Mutating a minibinder against a Marinomonas DUF7793 protein

The starting design is an 86-residue minibinder that lays part of its β-sheet and a helix against a DUF7793 domain-containing protein from an unclassified Marinomonas. Every structure and every verdict on binding here comes from computation, and none from experiment.

Target sequence, possibly one domain of the protein: MFLDDLPFGLFMEIEPNIMEVIINEGVQISRQQIEQMEQGLLQKYQDHPYSLLINRKNAYSHEHDALSRVAELKNVEAMAIIAYTDATAIAAKMHLLYSNNIQIFTDKASALNWLKQNQ

Starting design: MSEIRNPYLVILLKQGGRGQIYYLLVEVNEDDPNDYLIRLYNSEGEEEGSISGPRNLDLALEIVEEFAALVESDDDFEIEEIPAEA

Predicted complex (target, then binder):
């Protein structure tokens, strides 16, 4: 499945090996959707490492199994989450229950700088 | 739709020095009685995030406790548990 075919979000490579992800408003992300996203990422990057920039412009949520599945994404070096409010930043920490390569930021420039340091 | 029927745990997450309060609740999903919801609410009562899918209360409570401990450690939150009233 190609990333452009996924209806739940926008996927844009904003720098070499850094994919920006914007999930649509009101989506509840499922384990299956994370698997579809991984399939698209592996088709693009194959065996090469990549990083994700999760731009939380929209409100969305996760199933428990989706959060754990994010932690199992193959070849992900780092994941930065941009949270534009303190409340969103606290909510984004739900990912930290399952993943140890995630950091939360309040602006895109800081998130992107951190991702470049981890490549 | 669904009203919160029987909250199982209420945790107040106080953000020290910043004056922000959040509520972390374990709720039964009325659309699927074998599905528990862990919801984070702000002081205005607005939902900021949730986790669905835990199939039993013990797992849901474990997730809540781990999240509270994480937030306490990372953001200098004070954690206060309020037992559900019978």
């Amino acid at each position: 499945m190609f990333l452009d075919d996924l209806p739940f979000g926008l996927f844009m490579e904003i720098e070499p090996n850094i994919m920006e992800v914007i999930i649509n408003e009101g989506v509840q992300i499922s384990r299956q959707q994370i698997e579809q996203m991984e399939q698209g990422l592996l088709q693009k990057y194959q065996d090469h490492p990549y990083s994700l920039l999760i731009n939380r412009k929209n409100a969305y949520s996760h199933e428990h199994d989706a959060l754990s599945r994010v932690a199992e994404l193959k070849n992900v070096e780092a994941m930065a989450i941009i949270a534009y409010t303190d409340a969103t930043a606290i909510a984004a920490k739900m990912h930290l229950l399952y993943s140890n390569n995630i950091q939360i930021f309040t602006d895109k420039a800081s998130a992107l700088n951190w991702l470049k340091q981890n490549q | 739709m669904s009203e919160i029927r029987n909250p199982y745990l209420v945790i107040l997450l106080k953000q020290g020095g910043r004056g922000q309060i959040y509520y972390l609740l374990v709720e039964v999903n009325e659309d699927d009685p074998n599905d528990y919801l862990i919801r984070l609410y702000n002081s205005e009562g607005e939902e900021e995030g949730s986790i669905s899918g835990p199939r039993n209360l013990d797992l849901a409570l474990e997730i809540v406790e781990e999240f509270a401990a994480l937030v306490e450690s990372d953001d200098d939150f004070e954690i206060e548990e309020i037992p559900a009233e019978a």

From the binder's sheet, Tyr22, Leu40, Glu48 and Phe77 cover the target's helical residues Ala87, Ile90 and Ala91. The binder's Ile51 rests on the target's His64, Leu67 and Met94, while its neighbor Ser52 hydrogen-bonds to the target's Gln28 and His64 backbone. The binder's helix supplies Ile63, Phe67 and Leu70, which lie along the target's His64 and the stretch from Ile90 to Leu97. Binder Arg18 and Gln20 make polar contacts with target Asp86, and binder Asp74 and Asp75 form salt bridges with target Lys93.

Each round mutates the working design, the best one so far, and is compared with it.

Round 1 combines Y22R and L40I, and the variant ranks far worse. The binder's Tyr22 and Leu40 share the nonpolar surface formed by the target's Ala87, Ile90 and Ala91, and with both replaced the model cannot place the binder reliably. A charge against that surface could be costly, as could altered side-chain branching, but the two effects cannot be separated.

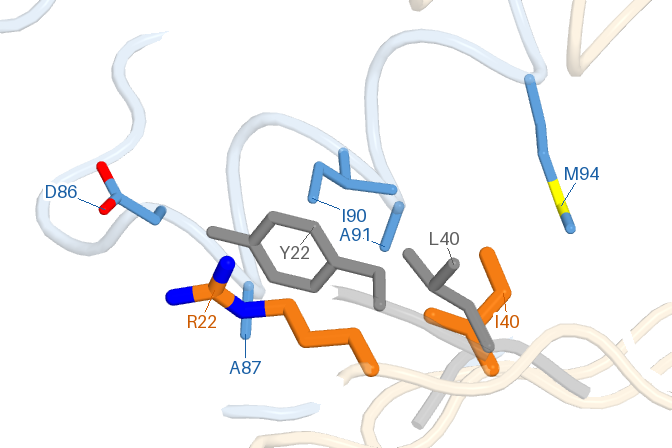
L40I and Y22R near the target's Asp86, Ala87, Ile90, Ala91 and Met94, with old side chains gray, new ones orange and target residues blue. Only one of the repeated predictions is pictured each time, with dashes for its possible hydrogen bonds; the text goes by what most predictions agree on, which may be fewer bonds.

In round 2, V71A is predicted to be deleterious. Val71, on the binder's helix, only grazes the target's Ile90 and Lys93, yet the alanine variant has no dependable binding pose. The valine may matter more for supporting its neighbors than for its own contacts.

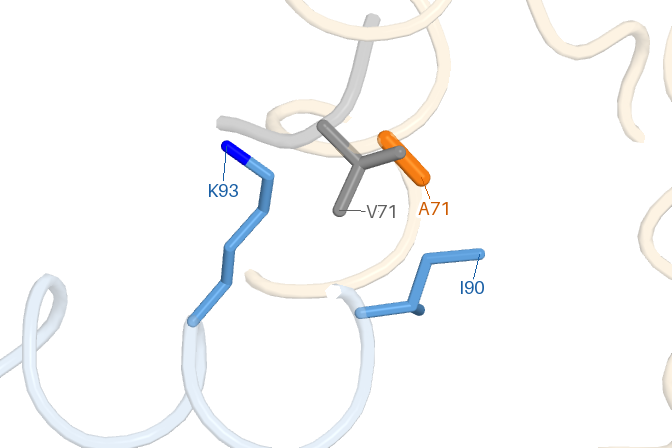
V71A with the target's Ile90 and Lys93.

Round 3 tries I63V, which ranks about the same. The shorter side chain leaves the target's His64 and just reaches its Leu97. Contacts shift elsewhere too: binder Ile51 trades target Leu67 for Tyr98, binder Leu40 gains target Met94, and binder Ser52 loses its hydrogen bond to target Gln28. Gains and losses seem to cancel, and Ile63 stays.

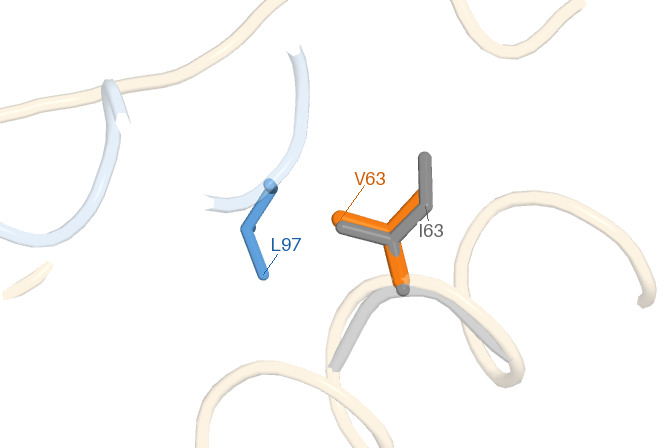
I63V beside the target's Leu97, with the old binder laid onto the new pose.

With F77W in round 4, the binder is less likely to bind, by the model. Its Phe77 sits against the target's Ile90, whereas the tryptophan variant yields no trustworthy pose. The larger double ring may not fit the available space.

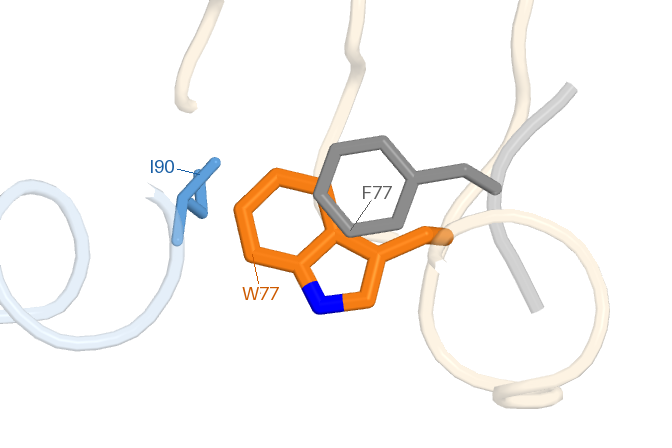
F77W next to the target's Ile90.

Y22H and E48M, paired in round 5, rank worse. Both original binder residues lean on the target's Ala87, with Tyr22 also covering Ile90, and the variant's placement is uncertain. Histidine's polar ring could be a poor partner for these nonpolar side chains, though the methionine may share the blame.

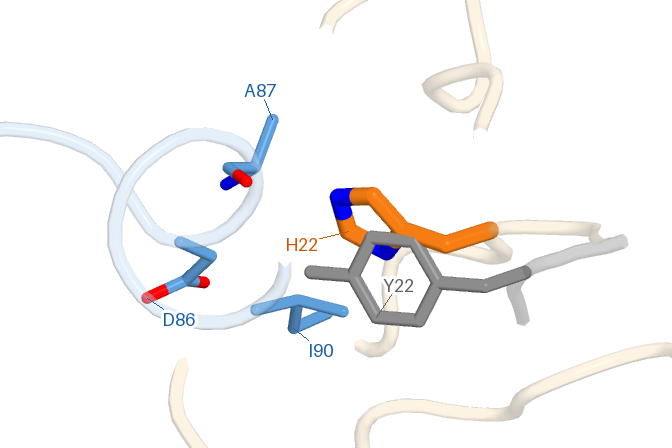
Y22H near the target's Asp86, Ala87 and Ile90.

Round 6 brings I63N, and it is predicted to be deleterious. The binder's Ile63 lies against the target's His64, but with asparagine there the model settles on no convincing complex. Since valine is tolerated, the likely problem is the polar amide, which needs hydrogen-bond partners wherever it is buried.

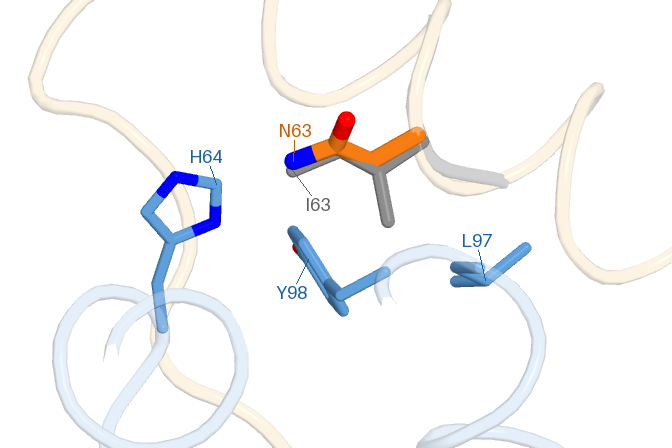
I63N near the target's His64, Leu97 and Tyr98, with the variant laid onto the earlier design's pose.

Q20N together with F67D makes the round 7 variant far less likely to bind, by the model, and no reliable pose emerges. The binder's Phe67 spans the target's Ile90, Lys93, Met94 and Leu97, so aspartate puts a small charged group where a broad hydrophobic ring was. That is the natural suspect, although shortening binder Gln20 could also cost its hydrogen bond to target Asp86.

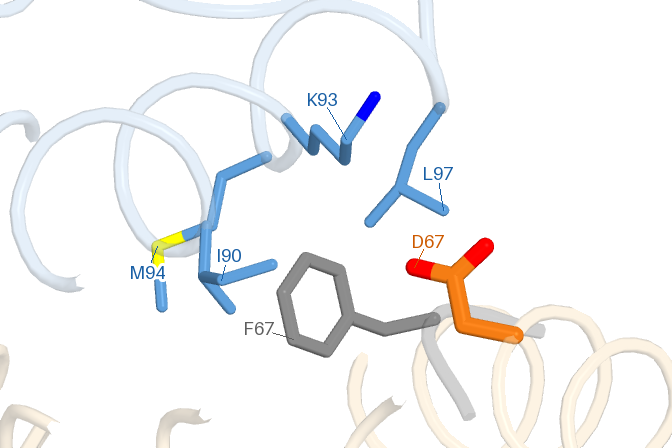
F67D near the target's Ile90, Lys93, Met94 and Leu97, with the variant laid onto the earlier design's pose.

The round 8 mutation, E48L, is predicted to be neutral. Leucine rests on the target's Ala87 just as the binder's glutamate does, which suggests that the carbon portion of either side chain is enough for this contact. The working design keeps Glu48.

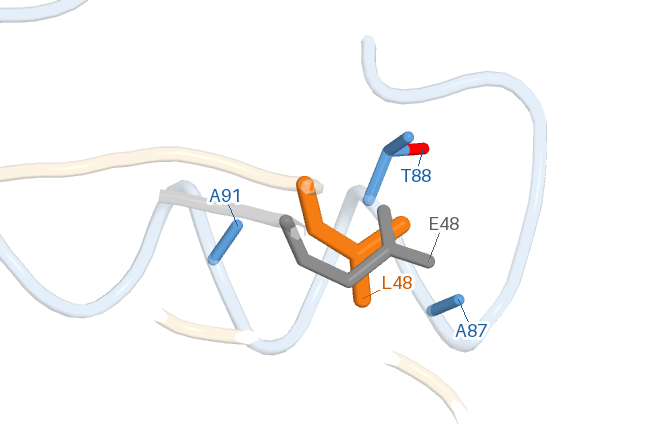
E48L with the target's Ala87, Thr88 and Ala91.

Round 9 pairs Q20L with D75N and leaves the ranking essentially unchanged. Binder Leu20 still touches target Asp86 but cannot hydrogen-bond to it, and binder Asn75 gives up the salt bridge and packing with target Lys93. Meanwhile, the binder's Ser50 gains a backbone hydrogen bond to the target's His62. Either the lost polar contacts contribute little or this gain offsets them. Neither mutation is kept.

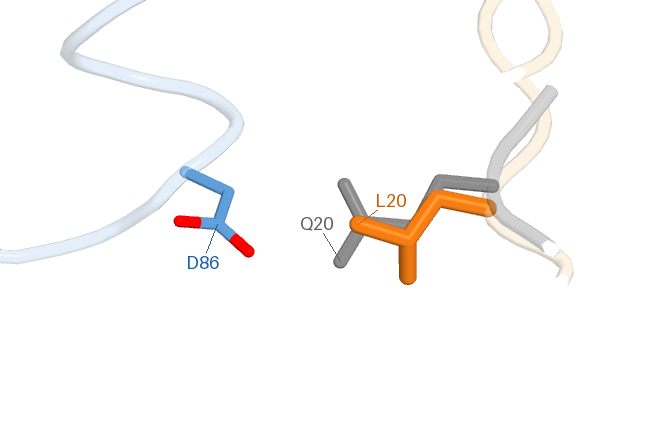
Q20L beside the target's Asp86.

I38A, in round 10, ranks far worse. The binder's Ile38 sits on a strand and only brushes the target's Met94, so direct contact hardly explains why the variant lacks a credible pose. Trimming a bulky hydrophobic residue may leave a cavity in the binder and unsettle the face it presents.

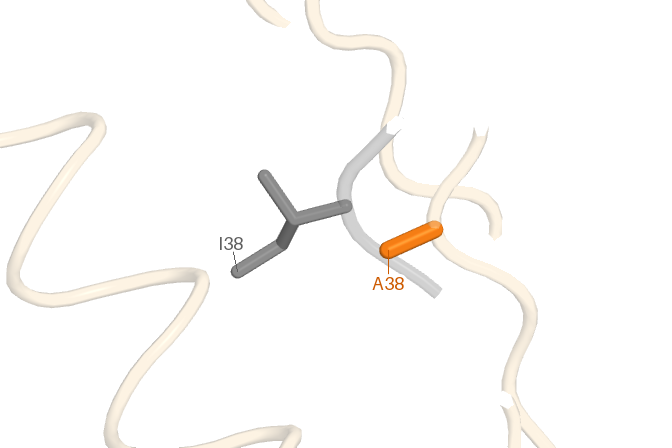
I38A, with the variant laid onto the earlier design's pose and no target residue close enough to be drawn.

Round 11 makes L70I, with a predicted neutral effect. Isoleucine preserves the binder's contact with the target's Leu96 and adds Leu97. Both aliphatic shapes apparently suit this hydrophobic spot, and the extra contact earns nothing, so Leu70 remains.

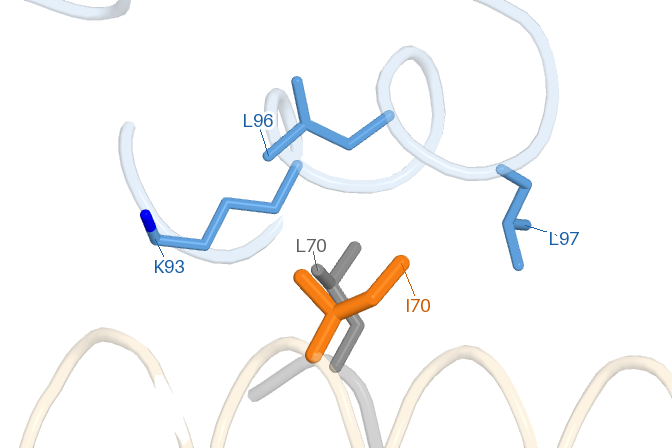
L70I with the target's Lys93, Leu96 and Leu97.

S50A and D75E come together in round 12, and the variant is about as likely to bind as the working design, by the model. Binder Ala50 hydrogen-bonds to target His62 through the backbone, which needs no serine hydroxyl. Binder Glu75 retains the negative charge but has no lasting contact with target Lys93. Again the loss of that salt bridge coincides with a backbone gain, and neither mutation is adopted.

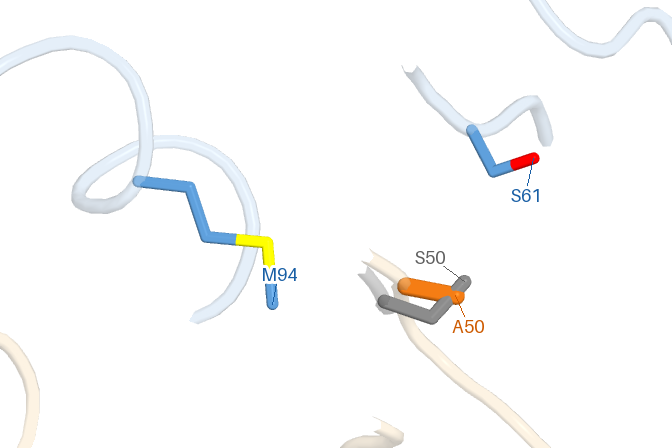
S50A near the target's Ser61 and Met94.

In round 13, Y22L is predicted to be beneficial. Leucine keeps the contact with the target's Ile90 while letting go of its Ala87, and the binder's Gln20 now packs against Ala87 and hydrogen-bonds to its backbone. A smaller hydrophobic side chain seems to cover Ile90 while leaving room for the glutamine. Y22L enters the working design.

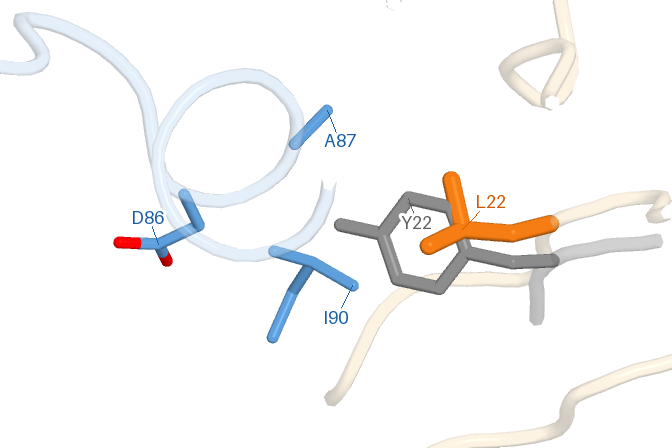
Y22L with the target's Asp86, Ala87 and Ile90.

Round 14 introduces L70H and D75N, which together rank worse. Binder His70 reaches the target's Leu96 and Leu97, while binder Asn75 loses its hold on target Ile90 and Lys93. The binder's Phe67 also slips off target Leu97, and its Gln20 stops packing on target Asp86. D75N was tolerated in an earlier pairing, which points tentatively to the polar histidine as a poor match for the leucines.

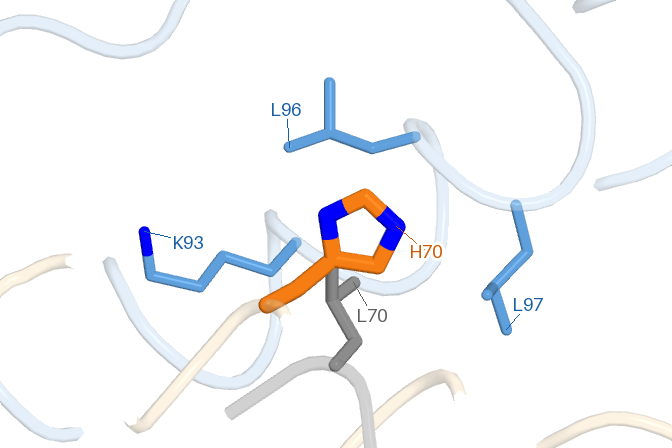
L70H near the target's Lys93, Leu96 and Leu97.

R18K and N34S make the round 15 variant far more likely to bind, by the model. Both lie in binder loops. Arg18 no longer has a stable target contact in the working design, and Lys18 only skims the target's Asp86, though its charge is complementary. Position 34 stays clear of the target before and after. The contacts do not explain so large a gain, and neither mutation can be credited alone. Both are carried forward.

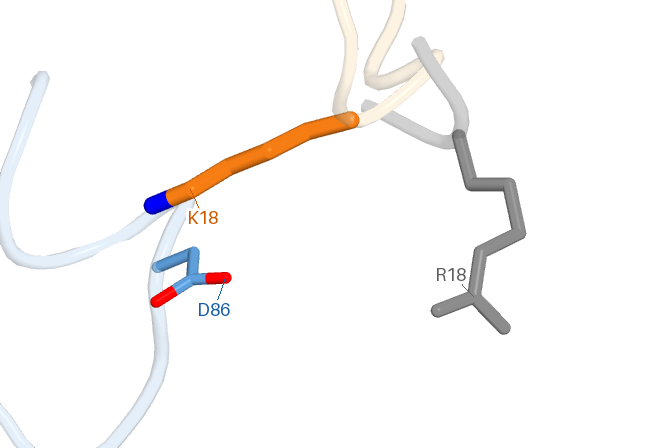
R18K beside the target's Asp86.

Round 16 combines E48D with I63V and is predicted to be strongly deleterious. In the working design, binder Glu48 now hydrogen-bonds to target Thr88; the shorter aspartate still touches target Ala87 but loses that bond. Binder Val63 packs on the target's His64 and Met94, while the backbone bond between binder Ser50 and target His62 disappears, as does binder Ile51's contact with target His64. Valine was neutral earlier, and so was leucine at 48, so aspartate's short, charged side chain is a plausible cause, though those rounds used a different background.

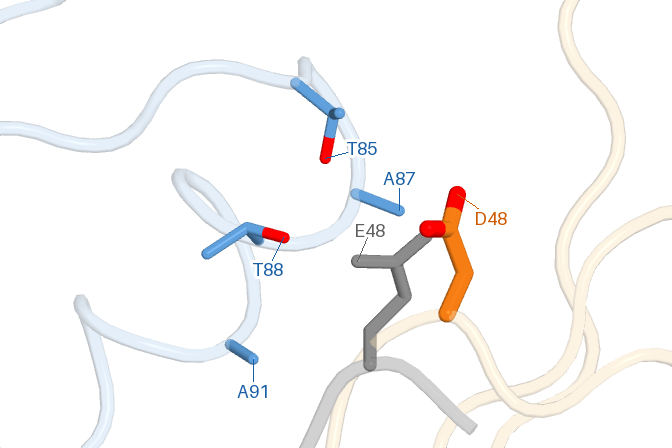
E48D with the target's Thr85, Ala87, Thr88 and Ala91.

L22F follows in round 17 and ranks far worse. Phenylalanine touches the target's Ala87 and Ile90, as Leu22 does at this stage, but the binder's Gln20 loses its packing on target Asp86 and Ala87 and its hydrogen bond to the Ala87 backbone. This echoes the comparison with tyrosine: a ring at binder position 22 appears to crowd the glutamine.

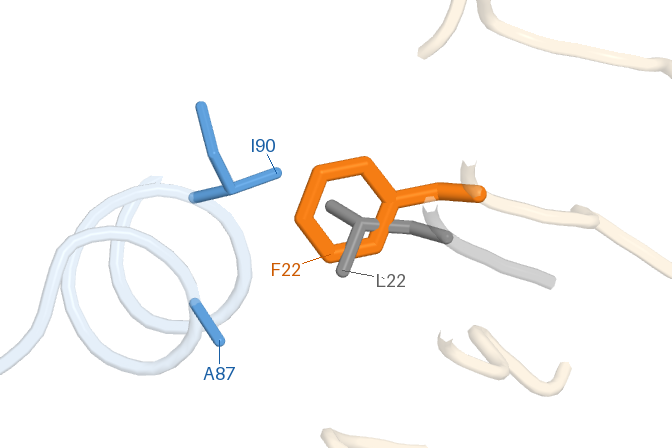
L22F against the target's Ala87 and Ile90.

For round 18 the mutations are G49T and E85P, and the pair is predicted to be beneficial. The binder's Gly49, with no side chain, has only glancing contacts. Threonine hydrogen-bonds to the target's Arg56 and Tyr60 backbone and packs on its Ala91 and Met94, while binder Leu40 shifts from target Ile90 to Met94. With a hydroxyl and a methyl group, threonine suits this boundary between polar and nonpolar surface. It is the likelier contributor, since binder position 85 makes no sustained contact in either form, but it is not tested alone. Both mutations join the working design.

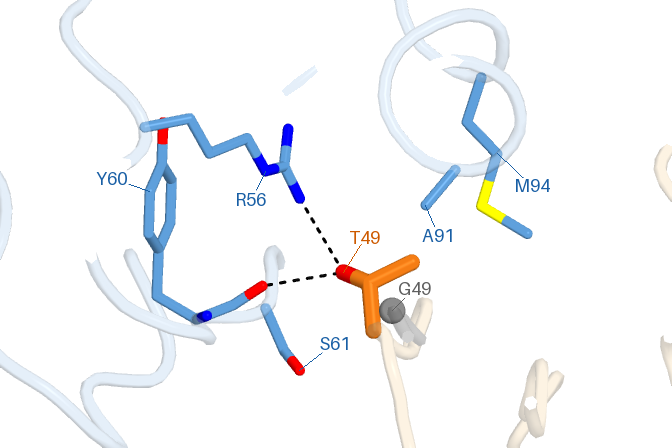
G49T among the target's Arg56, Tyr60, Ser61, Ala91 and Met94.

Round 19 tries I63L with I82E, and the variant is less likely to bind, by the model. The binder's Ile63 packs against the target's His64, whereas leucine makes only faint contact with His64, Leu97 and Tyr98. Binder position 82 is off the interface, but glutamate there could weaken its strand. Either change might be responsible, and both are dropped.

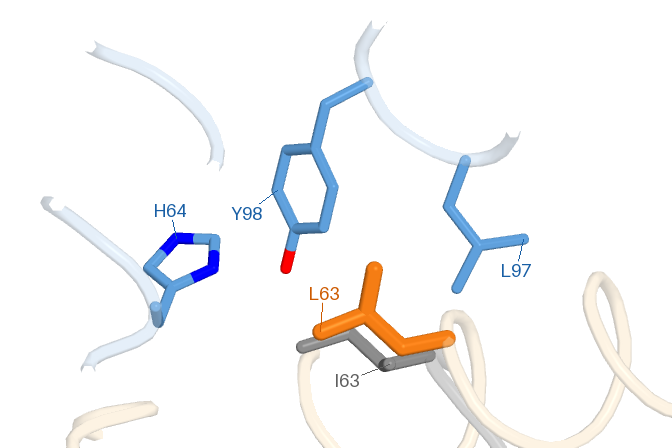
I63L near the target's His64, Leu97 and Tyr98.

The best design overall is the one from round 18, carrying R18K, Y22L, N34S, G49T and E85P. It ranks far better than the start, and its interface is predicted with confidence.

Final design: MSEIRNPYLVILLKQGGKGQILYLLVEVNEDDPSDYLIRLYNSEGEEETSISGPRNLDLALEIVEEFAALVESDDDFEIEEIPAPA

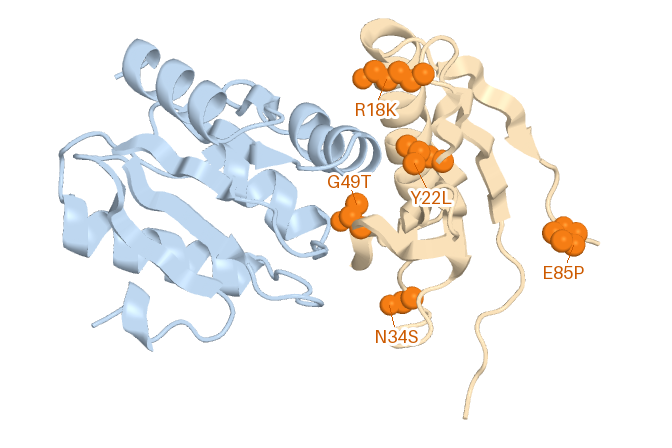
The final complex, with the target pale blue, the binder pale orange and side chains that differ from the start shown as orange spheres.

Against this target, the predictions favor well-fitted hydrophobic cover for the helical surface from Ala87 to Leu97. On the binder, that means keeping Phe67 across the middle, Leu40 and Phe77 beside it, and leucine or isoleucine at 70. Binder position 22 does best with leucine, which leaves Gln20 free to reach the target's Ala87 backbone. Around the target's His64, the favored binder residues are Ile51 and Ile63, with valine tolerated at 63 in the starting background.

The predictions also favor a binder strand that runs along the target's Tyr60 to His64, with backbone hydrogen bonds from positions 50 and 52 and a threonine at 49 that meets both target Arg56 and the nonpolar patch. Binder position 48 seems to need more reach than aspartate offers. At the rim, the final model has salt bridges from binder Lys18 to target Asp86 and from binder Asp75 to target Lys93, though the latter looks dispensable in some backgrounds.

The changes to avoid, by the model, are aromatic rings at binder position 22, tryptophan at 77 and asparagine at 63. Polar or charged residues at 22, 67 and 70 are suspect too, although they appear only in paired mutations. Finally, the predictions favor leaving the binder's Ile38 and Val71 intact: they scarcely touch the target, yet alanine at either position is predicted to be deleterious.